An arginine on one strand of the target, a ubiquitin-like domain-containing protein from Rhynchospora, meets a tyrosine and two acidic side chains of the starting nanobody. Beside it lies a hydrophobic patch of leucine, isoleucine and valine.

Target sequence: MKIFVKTLYGKVLEFESTDTETIAHIKAKVHDKEDIPPDQQRFIFRGVQLQDDMTIADYGIPNESTIILVLRLQGGGPGE

Starting nanobody: QVQLVESGGGLVQAGGSLRLSCAASGSSVSGVVNGWYRQAPGKQRELVAAIYDDDDIEYADSVKGRFTLSRDNAKNTVYLQMNSLKPEDTAVYYCNVIDDDQYWGQGTQVTVSS

The two are predicted to dock like this:
Amino acid sequence: MKIFVKTLYGKVLEFESTDTETIAHIKAKVHDKEDIPPDQQRFIFRGVQLQDDMTIADYGIPNESTIILVLRLQGGGPGE
Amino acid sequence: QVQLVESGGGLVQAGGSLRLSCAASGSSVSGVVNGWYRQAPGKQRELVAAIYDDDDIEYADSVKGRFTLSRDNAKNTVYLQMNSLKPEDTAVYYCNVIDDDQYWGQGTQVTVSS
Repeated sequence: MKIFVKTLYGKVLEFESTDTETIAHIKAKVHDKEDIPPDQQRFIFRGVQLQDDMTIADYGIPNESTIILVLRLQGGGPGE
Repeated sequence: QVQLVESGGGLVQAGGSLRLSCAASGSSVSGVVNGWYRQAPGKQRELVAAIYDDDDIEYADSVKGRFTLSRDNAKNTVYLQMNSLKPEDTAVYYCNVIDDDQYWGQGTQVTVSS
């Protein structure tokens, strides 16, 4: 299946994925392409933050869906 | 048909206060991600404050303790209370809503003079 990650600046990244892929693994793929650490990445789908240890299937994300990438603020993220 | 209209910007002296409003139509602000961003001339747009679907709120380090984000669900409006304003806060301020896509307002100018 195909998943898109779109930045707030309009850049669209395309990834091949499966229903069992974790959100953390998709963030690692974004890291490989954009050099953005996974702990700075927030994924938003249908207005909801996606949790790292959940899967595509857990959120019911359809094929060819777009996830919005929001970067965490330095010093403002969870546990910082 | 989602529309966001920012208001409350203006010219203010350093140490002053402004309250920005972002009125939404065509989408609810409740339970979704809202953000305030700013862009100074010649700089990239930066996140200032965000509220998430679980009501968690983040602030940029440069505005922590001075800016307060709030959401009025009955008025479908998000606010940014800006206190102790500094000249470096001068920028165009944009609100956004992230639901099925990302939506932006047209921006409101804030100018802080010394």

All structures and binding effects here are computed predictions, not experimental findings. Numbering runs sequentially along each chain, without an antibody scheme, which makes that arginine target R42. Residues belong to the binder unless assigned to the target. Each step makes substitutions in the incumbent, the best design so far.

## Step 1: D56E

Problem: D56 in CDR2 forms a salt bridge with target R42. Suppose D56E is introduced. What happens to binding?

Solution: It is predicted to improve, and the variant becomes the incumbent. E56 keeps the same salt bridge, so its extra methylene may simply let the carboxylate meet the arginine at a more comfortable angle.

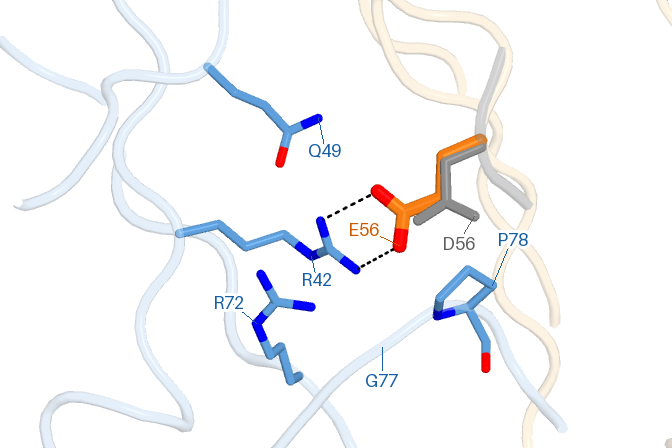
D56E near target R42, Q49 and R72, with the old side chain gray, the new one orange and target residues blue. Only one of the repeated predictions is pictured each time, with dashes for its possible hydrogen bonds; the text counts only contacts that most of the models share.

## Step 2: Y52R/D54Y/E56R

Problem: In CDR2, Y52 hydrogen-bonds to target R42 and rests against it and target Q49. D54 grazes that glutamine, and E56 pairs with the arginine. Does Y52R/D54Y/E56R impair binding?

Solution: Yes, predicted binding is severely impaired, and the incumbent stays. The variant cannot be placed reliably on the target. Two new arginines facing target R42 probably repel it, though no substitution is tested alone.

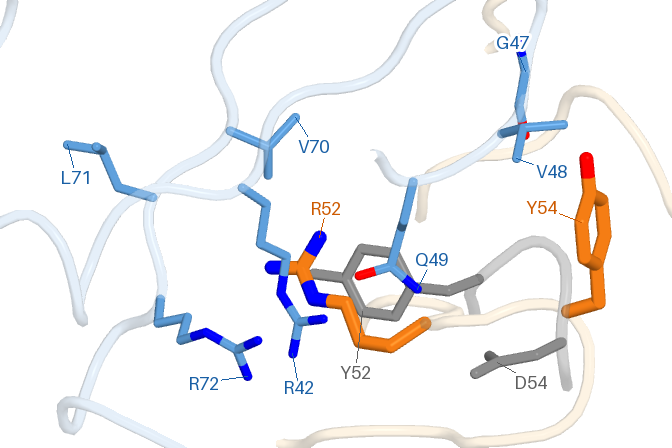
Y52R and D54Y, laid onto the earlier design's pose, near target R42, Q49 and R72.

## Step 3: V32A/E56P/D100N

Problem: V32 in CDR1 lies against target G47, E56 pairs with target R42, and D100 in CDR3 brushes target R46. Is V32A/E56P/D100N a help, a hindrance or neither?

Solution: A predicted hindrance, so it is dropped. A32 and N100 only skim the target, and P56 has no lasting contact. Target Q49 gains a hydrogen bond from D55 but loses one from D53, along with its packing against Y52. The missing salt bridge is one plausible cause among several.

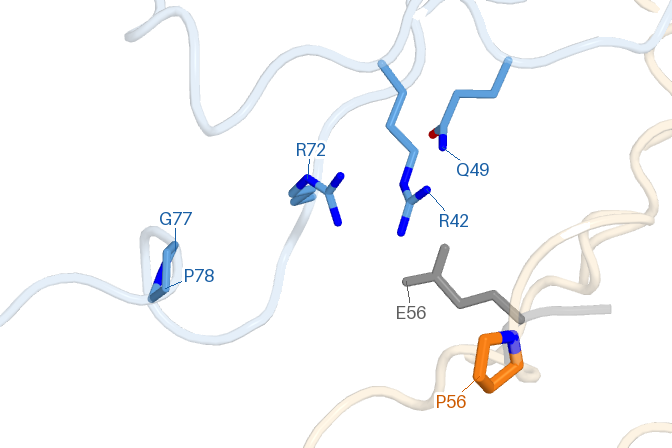
E56P beside target R42, Q49 and R72.

## Step 4: Q102N

Problem: Q102 in CDR3 hydrogen-bonds to the backbone of target T7 and leans on target L8. Is Q102N an improvement or a regression?

Solution: A computed improvement, and it is carried forward. N102 still touches target L8 but gives up the hydrogen bond. The shorter amide may fit more easily, although the contacts do not explain the gain.

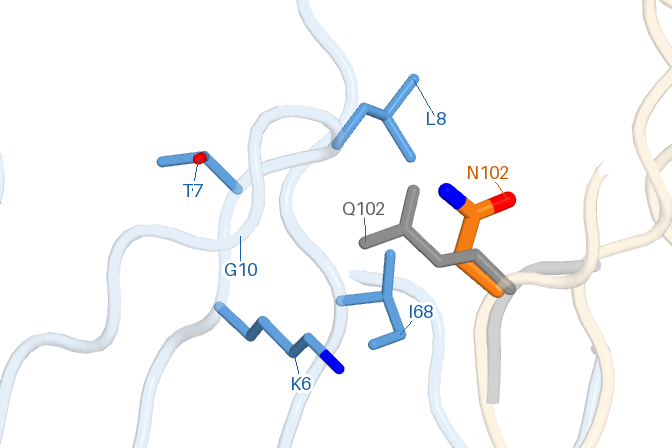
Q102N beside target K6, T7 and L8.

## Step 5: I98T

Problem: I98 in CDR3 nestles against target L8, I44 and I68. If I98T goes in, is the complex more or less stable?

Solution: Much less stable, by prediction, so I98 stays. T98 reaches both isoleucines but loses target L8, and D53 stops packing against target Q49. Threonine is smaller and carries a hydroxyl, which likely makes it a poor cover for this hydrophobic patch.

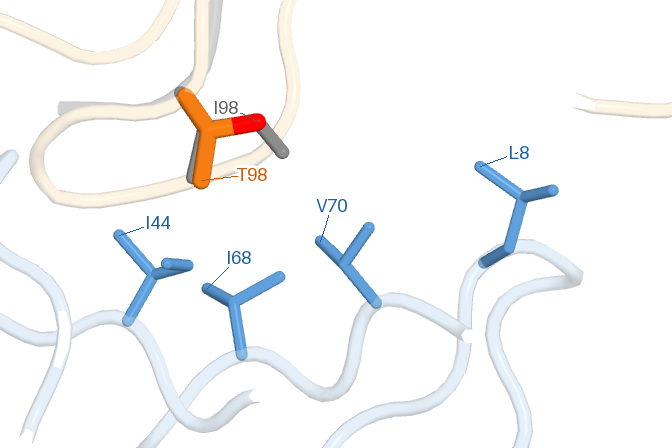
I98T among target L8, I44, I68 and V70.

## Step 6: V32N/D53G/D99S

Problem: V32 touches target G47. D53 in CDR2 lies against target V48 and Q49, hydrogen-bonding to the latter, while D99 in CDR3 bonds backbone to backbone with target R46 and G47. Is V32N/D53G/D99S a better binder than the incumbent?

Solution: Yes, it is predicted to be far better, and all three substitutions are kept. N32 grazes target R46 and G47, G53 makes no steady contact, and S99 retains the backbone bond to target G47. Y52 loses its hydrogen bond to target R42 and trades packing on target Q49 for target V70, while E56 gains a hydrogen bond to that glutamine. CDR2 may have settled into a better position, but no single substitution can take the credit.

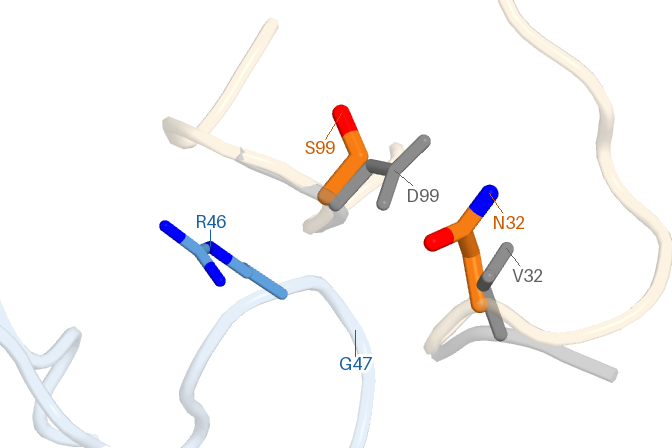
D99S and V32N beside target R46 and G47.

## Step 7: E56N/S99G/N102E

Problem: E56 now forms salt bridges with target R42 and R72 and hydrogen-bonds to target Q49. S99 bonds to target G47, and N102 touches target L8. Suppose E56N/S99G/N102E is introduced. What happens to binding?

Solution: It is expected to weaken sharply, so the incumbent stands. No trustworthy bound arrangement emerges. Removing the charge that faces two arginines is a likely contributor, and glycine may also loosen CDR3.

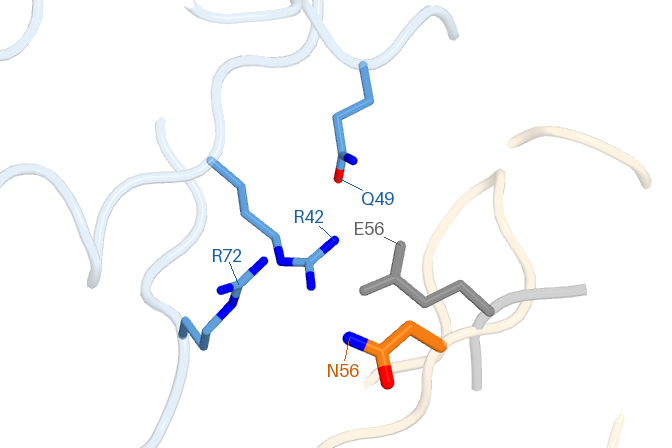
E56N, from the triple variant, beside target R42, Q49 and R72.

## Step 8: Y59N

Problem: Y59 in CDR2 makes only glancing contact with target L73. Does Y59N impair binding?

Solution: No, modelled binding is about the same, and the incumbent keeps Y59. N59 brushes the same leucine, suggesting that the ring adds little. E56 loses its salt bridge to target R72, without evident cost here.

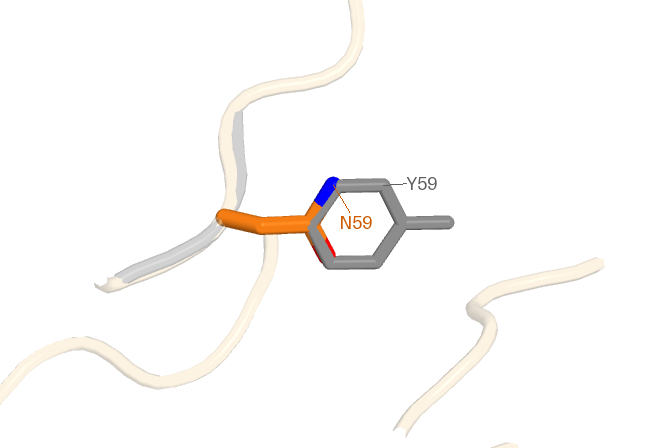
Y59N, with no target residue close enough to be drawn.

## Step 9: D101L

Problem: D101 in CDR3 forms a salt bridge with target K6. What is your verdict on D101L: a help, a hindrance or neither?

Solution: A hindrance in the prediction, so D101 remains. L101 finds no steady partner. The swap apparently gives up a charge pair without earning hydrophobic packing in return.

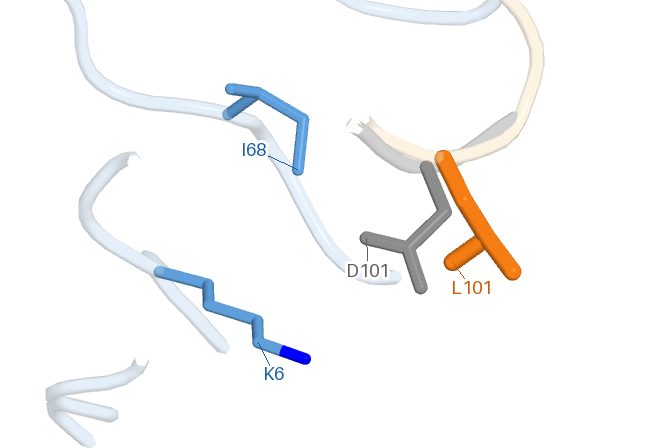
D101L beside target K6 and I68.

## Step 10: Y59E/I98N/N102T

Problem: Y59 skims target L73, I98 covers target L8, I44 and I68, and N102 also meets target L8. Is Y59E/I98N/N102T an improvement or a regression?

Solution: A large predicted regression, which is discarded. The binder's placement is too uncertain to assign contacts. A polar N98 on the hydrophobic patch is a reasonable suspect given I98T, but the other substitutions may contribute.

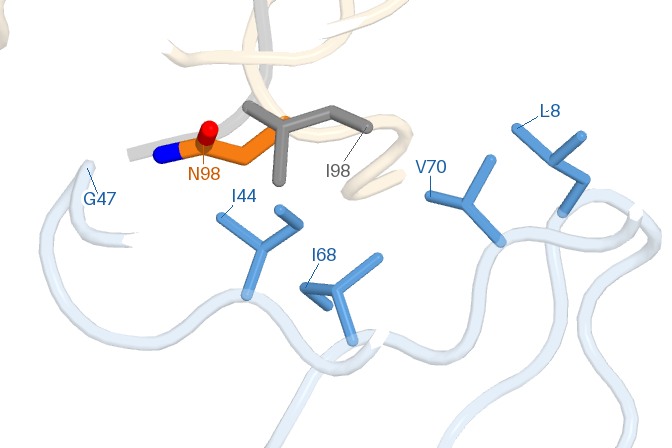
I98N among target L8, I44, I68 and V70.

## Step 11: V33N/Y59F/S99T

Problem: V33 in CDR1 sits on target I44, Y59 grazes target L73, and S99 bonds to the backbone of target G47. With V33N/Y59F/S99T, is the complex more or less stable?

Solution: Far less stable as modelled, leaving the incumbent in place. N33 still meets target I44 and adds a hydrogen bond to the backbone of target G47. F59 and T99 preserve the earlier contacts, while D54 replaces E56 in hydrogen-bonding to target Q49. Burying an amide against isoleucine may cost more than the new bond repays, though that substitution is not isolated.

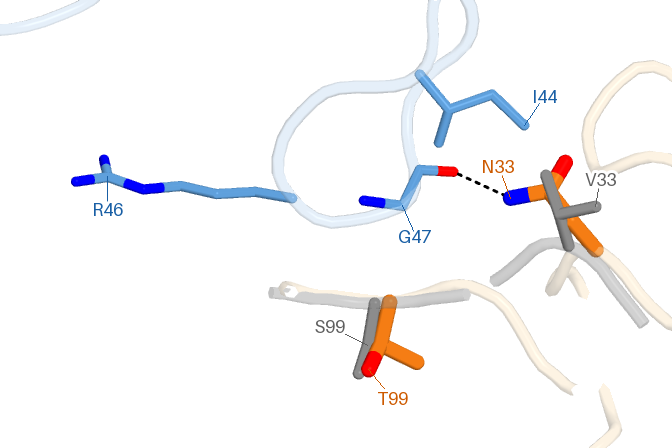
S99T and V33N near target I44, R46 and G47.

## Step 12: E56N

Problem: E56 engages target R42, R72 and Q49. Does E56N alone make a better binder than the incumbent?

Solution: No, it is predicted to be much poorer, and E56 is retained. N56 holds no steady contact, Y52 leaves target V70, and E58 loses its packing and hydrogen bond with target L73. The long, charged glutamate seems to anchor its neighbours too. This substitution could by itself account for the result of step 7.

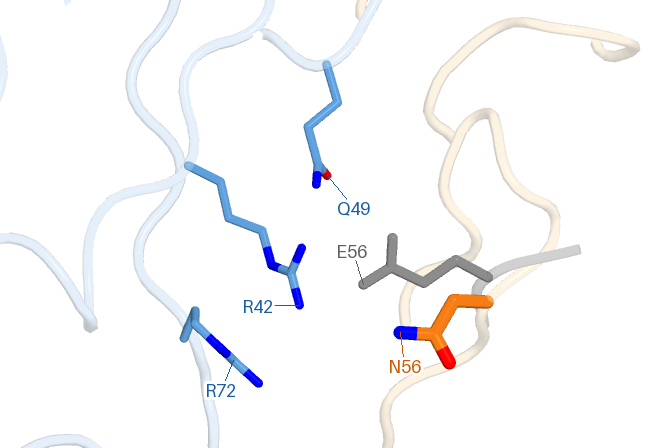
E56N alone beside target R42, Q49 and R72.

## Step 13: Y52E

Problem: Y52 lies against target R42 and V70. Suppose Y52E is introduced. What happens to binding?

Solution: Predicted binding weakens greatly, and Y52 stays. The variant has no dependable bound position. Although an acid might attract the arginine, this spot probably needs the ring's broad surface, and another negative charge may repel E56 and E58.

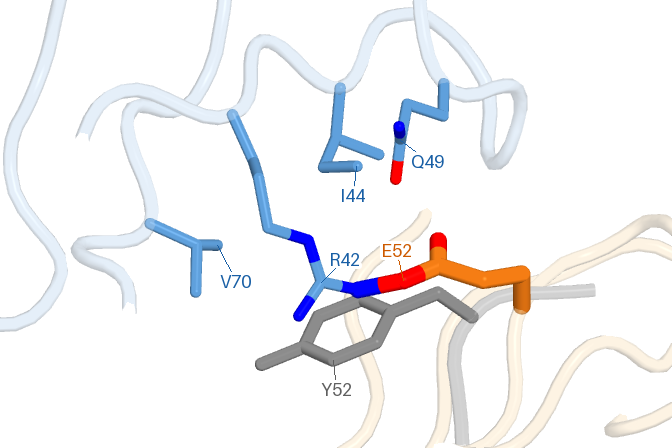
Y52E among target R42, I44, Q49 and V70.

## Step 14: Y52D/S99Y/D101G

Problem: Y52 contacts target R42 and V70, S99 bonds to target G47, and D101 pairs with target K6. Does Y52D/S99Y/D101G impair binding?

Solution: Yes, computed binding suffers badly, and the incumbent is unchanged. No reliable complex is available to inspect. Losing both the ring at 52 and the acid at 101 plausibly hurts, as the single substitutions there suggest, while the effect of Y99 cannot be separated.

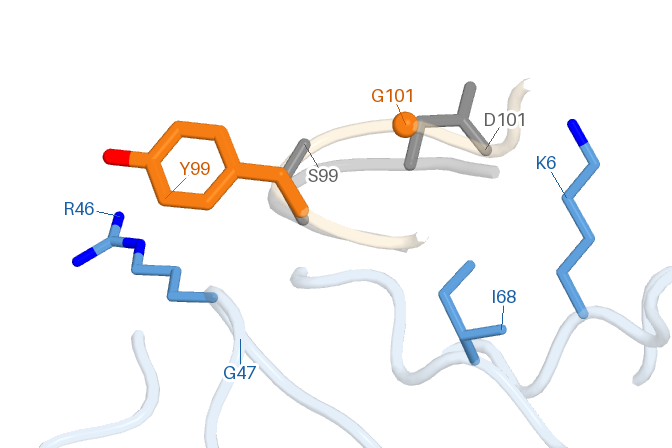
S99Y and D101G near target K6, R46, G47 and I68.

## Step 15: S99K

Problem: S99 holds target G47 through a hydrogen bond between backbones. Is S99K a help, a hindrance or neither?

Solution: A predicted hindrance, so S99 is kept. K99 preserves that bond and adds another to the backbone of target R46, so the contacts do not explain the decline. A long, positive side chain may be unwelcome beside that arginine.

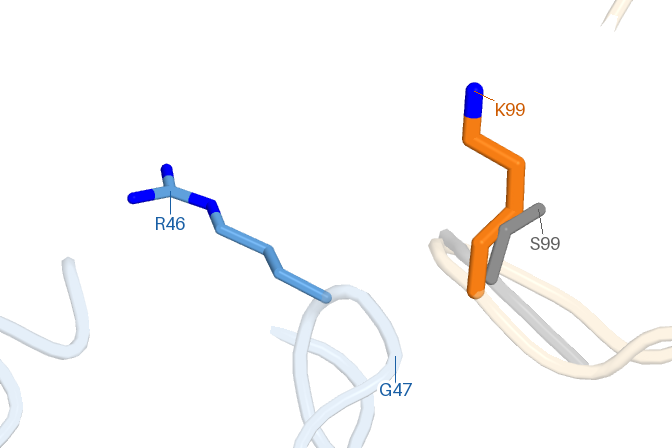
S99K beside target R46 and G47.

## Step 16: D101N

Problem: D101 pairs its charge with target K6. Is D101N an improvement or a regression?

Solution: A regression in predicted binding, and it is not adopted. N101 hydrogen-bonds to the lysine but cannot form a salt bridge. Since asparagine is close to aspartate in size, and leucine also falls short, the charge appears to be what matters.

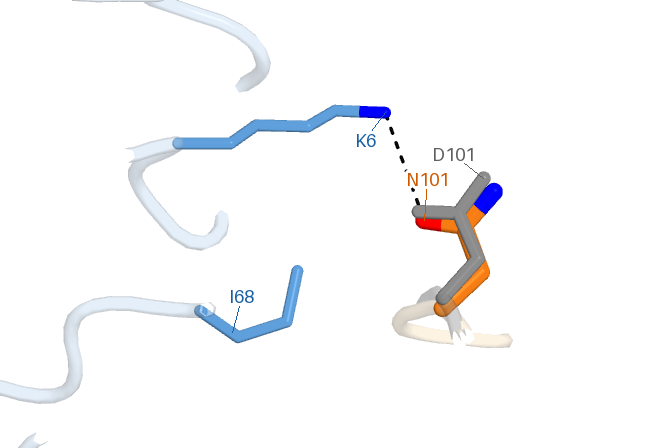
D101N beside target K6 and I68.

## What the target favors

The best design carries V32N/D53G/D56E/D99S/Q102N. It is predicted to bind far better than the starting nanobody, and its interface is modelled with confidence.

Final sequence: QVQLVESGGGLVQAGGSLRLSCAASGSSVSGNVNGWYRQAPGKQRELVAAIYGDDEIEYADSVKGRFTLSRDNAKNTVYLQMNSLKPEDTAVYYCNVISDDNYWGQGTQVTVSS

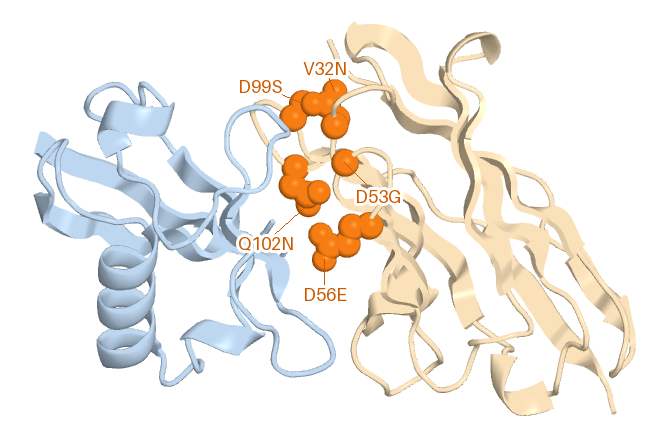
The whole final complex, with the target pale blue, the binder pale orange and side chains that differ from the start as orange spheres.

The predictions favor a hydrophobic centre with acids around it. I98 covers target L8, I44 and I68, and the aromatic Y52 lies against target R42 and V70. V33 adds packing on target I44, while the untested framework residues Y37 and L47 meet target L8 and L73, respectively.

At the rim, glutamate is the preferred side chain among those tried at 56, reaching target R42, R72 and Q49. E58 also pairs with target R42, and aspartate is favored at 101, opposite target K6. Asparagine does better than glutamine at 102. N32, G53 and S99 are supported only as a group, and position 59 tolerates asparagine in place of its ring.

The predictions argue against making 98 polar, replacing the ring at 52 with a charge, removing the acid at 56 or 101, or placing lysine at 99. An added hydrogen bond is no guarantee of improvement on this surface.